An arginine near the end of a helix offered a long, positively charged side chain at one edge of the binding site on the bacterial N-acetyltransferase yhdJ. The binder was a nanobody, numbered here sequentially along its chain.

Target sequence: MSTFRLSLIDSDRDYLACFNVMRELRPHLPDAATFTTQARRQAGQGYHLMAAWQGDLVMGLVGYRIQENLLYGRFLYVDDLVATADVRHQGLGGLLIEAMREEAQRQDCAHLVLDTALGNALAQRFYFRQGLLSKGLHFSQAL

Starting nanobody: EVQLVESGGGLVQAGGSLRLSCVASGIPVERSIMAWYRQPPGNERDWVATILSSLTGYADSVKGRFTVSRDNAKNTLYLQMNSLEPEDTATYYCWDLWDNIWGQGTLVTVSS

A model of the two together, with the target as the first chain:
């Protein structure tokens, strides 16, 4: 059984409460106000953020979008997934992925899609255990 | 349109049991994250329990005493409340996370 409550984030106060946990995943974020501004702008482009809470403390986050392209049709893409070290052994990542699977099904998505770094073996192990398959390589170039 | 209607509240003596129901329309309960909240008199709403697929979560104050469940054929969410205490007195609300829809609430009063 889980002790986490779930909610979608849509207020400045709640975005601010998410910053320290998101920064664990995205250490380049300089401060909570900048994070909140960027997350709100991305919300206008379809970004959604779900938090898992214990009391008033955010313990985990999943950021996602519903997208469509010619390869996958309609799909849910997980942009961000992070749990604090204090709760990593409590199945919070699995809870958040299951919430994403349910939302994808509710939205008639054909796929749940994400990427993780080649150097992050623990994340790769986690995603394989959640039933995801490695289907390709991600390429990027700084410009 | 999603609608949620709670029922089953009432007066019960401490140590007693009560089962609340939340009938949903406009959405299948099995395709949503559903939760129970409660609002004690003069206080803010507090989280009680959540159900997602076959997974359940509980606030520490009700863990072991309350059980959330659903009946997909009746499109109904349940809260079984056992070993009730006066501190459990509140208006109980059903909530649908994805649509952010609340029911009207059902009052539970636990007397000592």
């Amino acid at each position: 059984m889980s002790t986490f409550r779930l909610s979608l984030i849509d207020s400045d106060r709640d975005y601010l409460a998410c910053f320290n946990v998101m920064r664990e995943l995205r250490p380049h974020l300089p401060d909570a106000a900048t994070f909140t501004t960027q997350a709100r702008r991305q919300a206008g482009q379809g970004y959604h953020l779900m938090a898992a809470w214990q009391g008033d403390l955010v313990m985990g986050l999943v950021g996602y979008r519903i997208q469509e392209n010619l390869l996958y049709g309609r799909f849910l893409y997980v942009d961000d997934l992070v749990a604090t070290a204090d709760v990593r052994h409590q199945g919070l990542g699995g809870l958040l992925i299951e919430a994403m699977r349910e939302e994808a099904q509710r939205q008639d998505c054909a796929h749940l899609v994400l990427d993780t770094a080649l150097g992050n073996a623990l994340a790769q192990r986690f995603y394989f255990r959640q039933g995801l398959l490695s289907k390709g390589l991600h390429f990027s170039q700084a410009l | 349109e999603v609608q949620l209607v709670e029922s089953g509240g009432g007066l019960v003596q401490a140590g007693g049991s009560l089962r609340l129901s939340c009938v949903a329309s406009g959405i299948p309960v099995e395709r949503s994250i559903m939760a129970w909240y409660r609002q004690p008199p003069g206080n803010e709403r507090d989280w009680v329990a959540t159900i997602l697929s076959s997974l359940t979560g509980y606030a520490d104050s009700v863990k072991g005493r309350f059980t959330v469940s659903r009946d997909n054929a009746k499109n109904t969410l349940y809260l079984q409340m056992n070993s009730l205490e006066p501190e459990d007195t509140a208006t109980y609300y059903c909530w649908d996370l994805w649509d952010n829809i609340w029911g009207q609430g059902t009052l539970v009063t636990v007397s000592s």

That arginine, R106, shared its helix with the target's L95, E98, A99 and E102, beside strand residues L6, L8 and M50 and an N-terminal loop. Each candidate was made from the best design so far, called the baseline. All structures and binding effects were computed, not measured, and may be mistaken.

## Candidate 1: L55K

L55K, in CDR2, probably left the binder holding the target more tightly, by prediction. Leucine had rested against the target's L95 and E98, whereas lysine lay against M1 and L95. Its long carbon chain may have preserved nonpolar contact while its charged tip tolerated water. K55 entered the baseline.

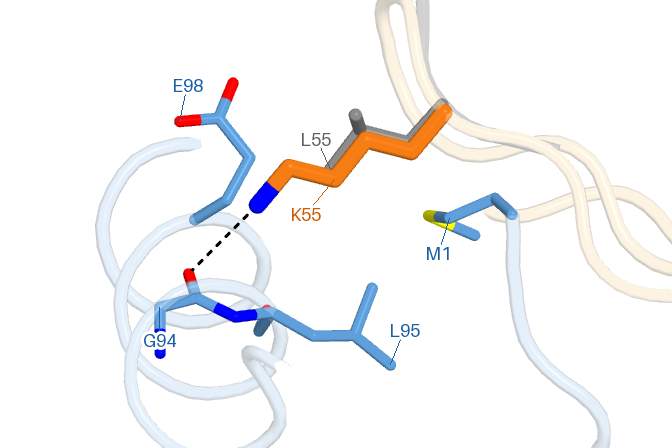
L55K near target M1, G94, L95 and E98, with the old side chain gray, the new orange and target residues blue. Here and below, any dashes link polar atoms that lie close in one sampled model; the text follows the consensus of the predictions, so the two can differ.

## Candidate 2: K55P, Y58T, L97Y

Following K55P and Y58T in CDR2 and L97Y in CDR3, predicted binding was far worse than the baseline's. No reliable complex emerged. L97 had nestled against target L6, L8 and M50, where tyrosine may have been too bulky, but the other edits could also have been responsible. The baseline stayed.

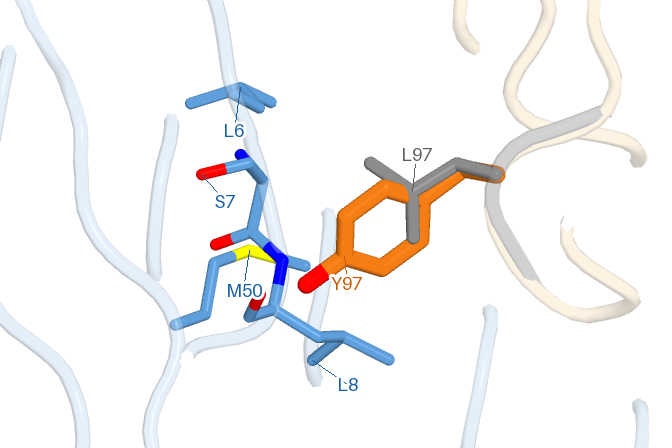
L97Y, overlaid on the earlier pose, near target L6, S7, L8 and M50.

## Candidate 3: E30D, L52F, Y58F

For E30D in CDR1 with L52F and Y58F in CDR2, the computed verdict was neutral. Position 30 still only grazed target E102. F52 kept leucine's contacts along the helix and added L6. F58 retained the hydrogen bond to target S2, which joined backbones and needed no hydroxyl. None was kept.

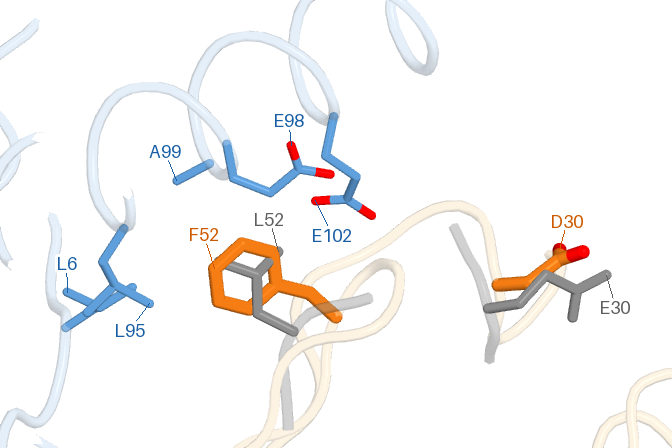
L52F and E30D near target L6, L95, E98, A99 and E102.

## Candidate 4: L52V

Relative to the baseline, L52V made the nanobody a poorer predicted binder. The shorter side chain still met target L95, E98 and A99 but no longer reached E102, which plausibly explained the loss. Leucine stayed.

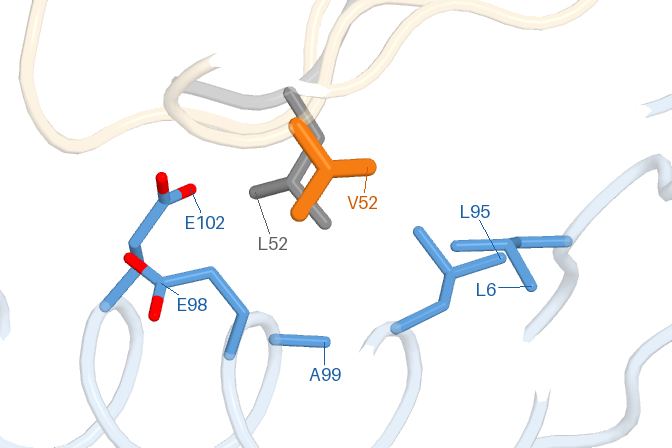
L52V near target L6, L95, E98, A99 and E102.

## Candidate 5: D99N

With D99N, in CDR3, the modelled binder held the target about as firmly. Aspartate had formed a salt bridge with target R106, which neutral asparagine merely brushed. The bridge apparently contributed little, as often happens when charges are exposed to water. The baseline was unchanged.

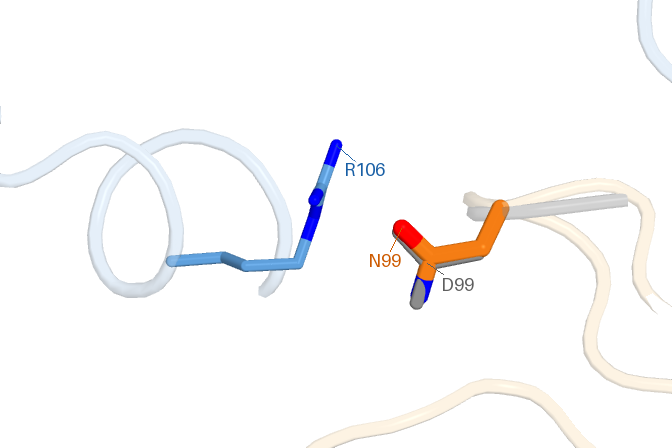
D99N beside target R106.

## Candidate 6: R31H, L52V, S53G

Predicted affinity improved with R31H in CDR1 plus L52V and S53G in CDR2. Arginine had only skimmed the helix, while histidine hydrogen-bonded to target E102 and Q105 and leaned on Q105 and R106. G53 gave up serine's hydrogen bond to target E98, but the backbone of binder S54 gained one.

V52 again fell short of E102, and the D99 salt bridge disappeared. Since L52V alone had hurt, the gain presumably involved H31, G53 or both. All three were carried forward.

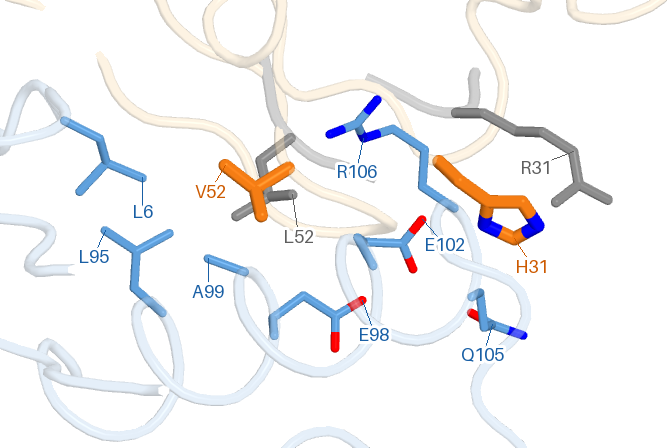
L52V and R31H near target L6, L95, E98, A99, E102, Q105 and R106.

## Candidate 7: I33W

I33W, in CDR1, probably left the binder far weaker, according to the prediction. Isoleucine had sat against the target's small A99, and tryptophan yielded no trustworthy pose. Its double ring likely needed more room than was available, and the edit was dropped.

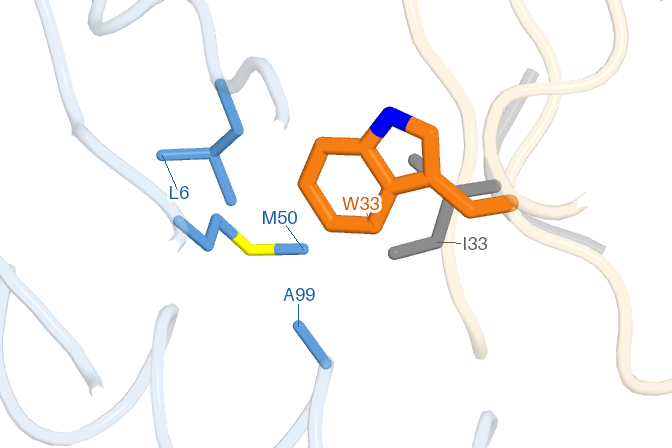
I33W near target L6, M50 and A99.

## Candidate 8: I33L, G53F, L97P

Following I33L, G53F and L97P, one edit in each CDR, binding was expected to be much worse. The complex could not be placed with confidence. Phenylalanine added bulk close to target E98 and E102, and proline replaced the leucine covering L6, L8 and M50. Blame could not be apportioned, and the baseline stood.

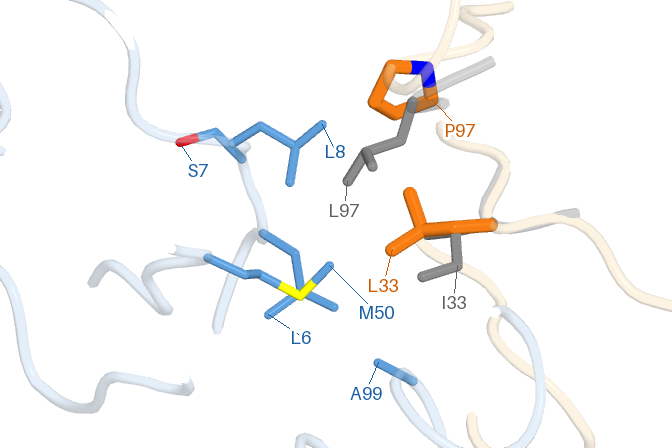
L97P and I33L, overlaid on the earlier pose, near target L6, S7, L8, M50 and A99.

## Candidate 9: H31R, S54L, Y58F

For H31R, S54L and Y58F, the computed verdict was strongly unfavorable. R31 lost histidine's hydrogen bonds to target E102 and Q105, and L54 lost the backbone bond to E98, while F58 kept tyrosine's contacts. A new bond from binder G53 to E102 and a restored D99 salt bridge evidently did not compensate. The candidate was discarded.

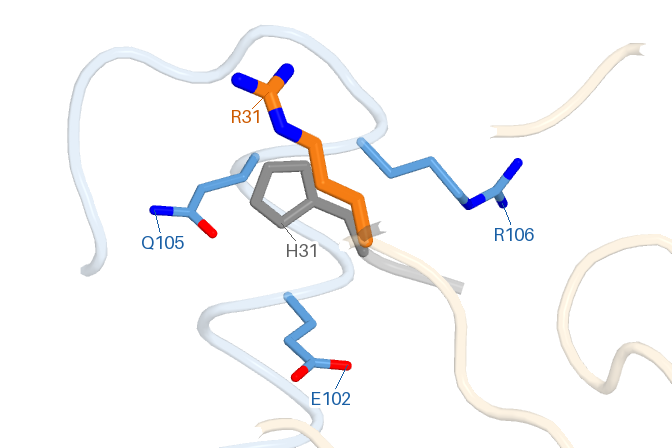
H31R near target E102, Q105 and R106.

## Candidate 10: I33L

Relative to the baseline, I33L alone made a better predicted binder. Moving the side chain's branch outward exchanged contact with target A99 for L6 and M50, probably a better nonpolar fit. Binder V52 shifted from L95 and E98 toward E102, and the D99 salt bridge returned. L33 was adopted, and the result suggested that candidate 8 had suffered from its other edits.

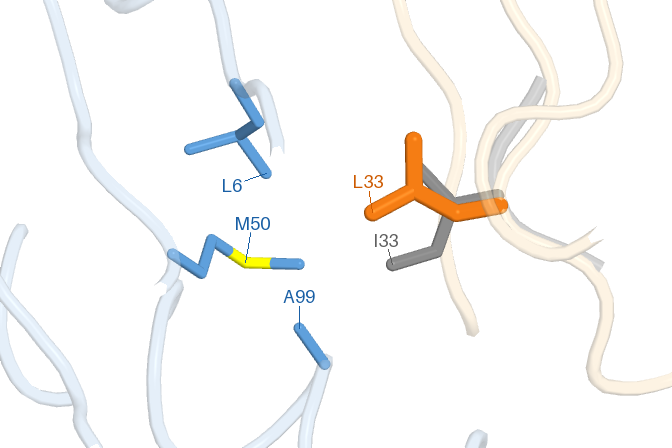
I33L near target L6, M50 and A99.

## Candidate 11: L33N, V52P, S54A

With L33N, V52P and S54A, the binder was predicted to hold the target far less firmly. No dependable pose remained. Asparagine put a polar group where leucine had met target L6 and M50, and proline may have distorted the CDR2 backbone that bonded to E98. Neither explanation was isolated, and no edit was retained.

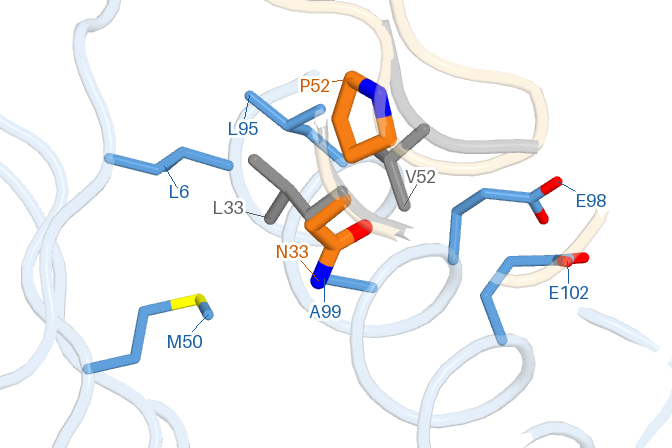
V52P and L33N, overlaid on the earlier pose, near target L6, M50, L95, E98, A99 and E102.

## Candidate 12: H31R, K55R, D99N

Predicted affinity was severely compromised by H31R, K55R and D99N together. R31 lost histidine's bond to target E102 and its contact with Q105 and R106, and binder L33 left L6. Yet R55 bonded to the backbone of target G94, N99 traded the salt bridge for a hydrogen bond, and other binder residues bonded to E102. Added hydrogen bonds thus guaranteed nothing, and the baseline remained.

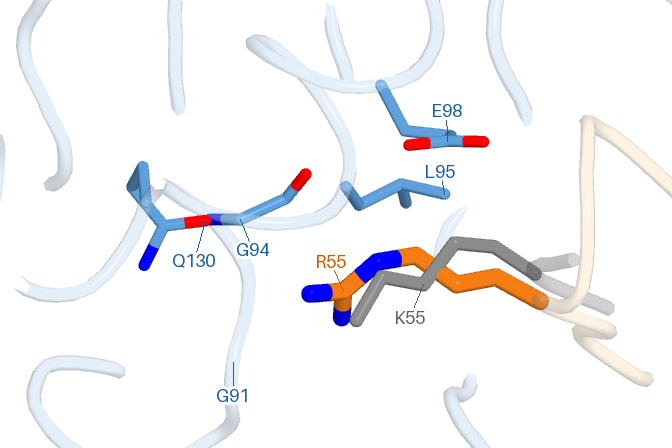
K55R near target G91, G94, L95, E98 and Q130.

## Candidate 13: V52H

V52H probably left the binder much weaker, with the prediction offering no credible pose. Valine had lain against target A99 and E102. Size alone was a doubtful cause, since phenylalanine had been tolerated in an earlier background, so histidine's polarity may have mattered. Valine stayed.

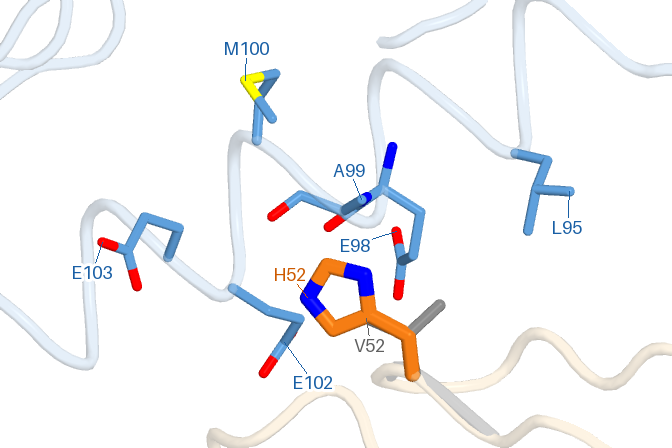
V52H, overlaid on the earlier pose, near target L95, E98, A99, M100, E102 and E103.

## Candidate 14: H31R, G57E, W98N

Following H31R, G57E in CDR2 and W98N in CDR3, expected binding fell far below the baseline's. The docking became uncertain. W98 had spread across target L8, M50, E103 and R106, a surface asparagine could hardly cover, but H31 was removed too, and a charge was added near target S2. All three were set aside.

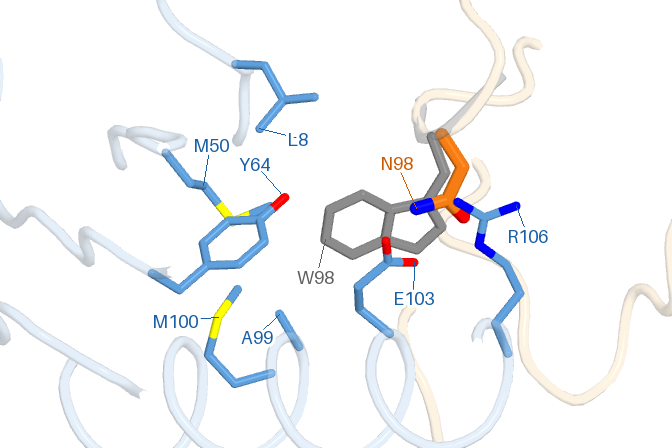
W98N, overlaid on the earlier pose, near target L8, M50, Y64, A99, M100, E103 and R106.

## Candidate 15: G57Q

For G57Q, the computed verdict was neutral. Glycine had scarcely met target S2, whereas glutamine bonded to the backbone of F4 and touched L95. Other contacts with the target's N-terminal loop rearranged, including the loss of binder T56's backbone bond to S2, so gains and losses may have cancelled. Glycine was kept.

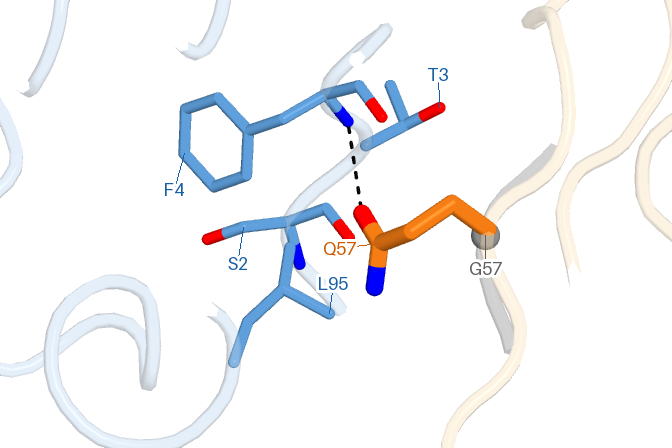
G57Q near target S2, T3, F4 and L95.

## Candidate 16: E30K, M34L, D99N

Relative to the baseline, E30K and M34L in CDR1 with D99N made a better predicted binder. Positions 30 and 34 had no lasting target contact before or after, and N99 gave up the salt bridge to R106, so the contacts did not explain the gain. A charge effect near the target's glutamates or better loop support was conceivable. All three were kept.

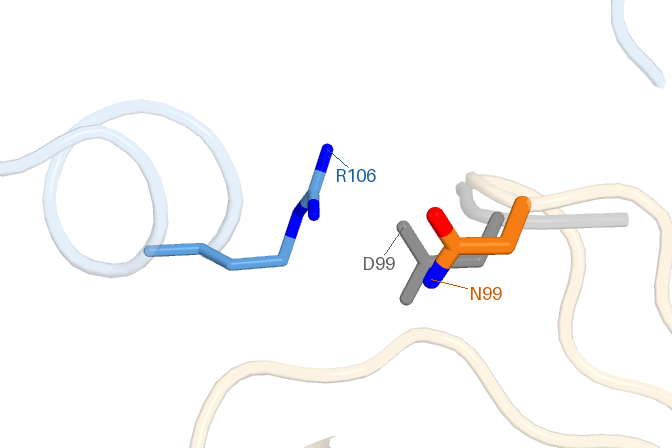
D99N beside target R106.

## What the predictions favored

Candidate 16 was the best overall, with a confidently modelled interface and far better predicted binding than the start. It carried E30K, R31H, I33L, M34L, L52V, S53G, L55K and D99N.

Final nanobody: EVQLVESGGGLVQAGGSLRLSCVASGIPVKHSLLAWYRQPPGNERDWVATIVGSKTGYADSVKGRFTVSRDNAKNTLYLQMNSLEPEDTATYYCWDLWNNIWGQGTLVTVSS

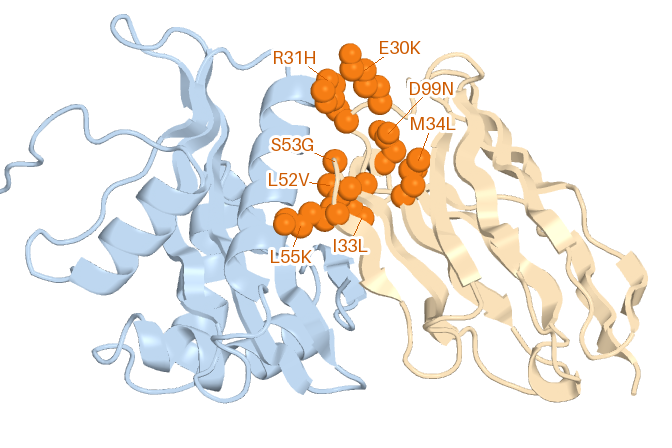
The final complex, with the target pale blue, the binder pale orange and side chains that differ from the start as orange spheres.

The predictions favored nonpolar cover for the target's L6, L8 and M50, supplied by binder L33, L97 and W98, although the last two were never edited alone. Along the helix, they favored a nonpolar residue at binder position 52 against A99, lysine at 55 beside L95, and histidine at 31 bonding to E102. Every return to R31 fared badly, though always alongside other edits.

Backbone bonds completed the interface, from binder S54 to target E98 and from T56 and Y58 to S2, while framework Y37 and W47 rested on target R5. A salt bridge to R106 appeared dispensable. The clearest things to avoid were tryptophan at 33 and histidine at 52, and, less certainly, proline at 52, 55 or 97 and small polar replacements for L33 or W98.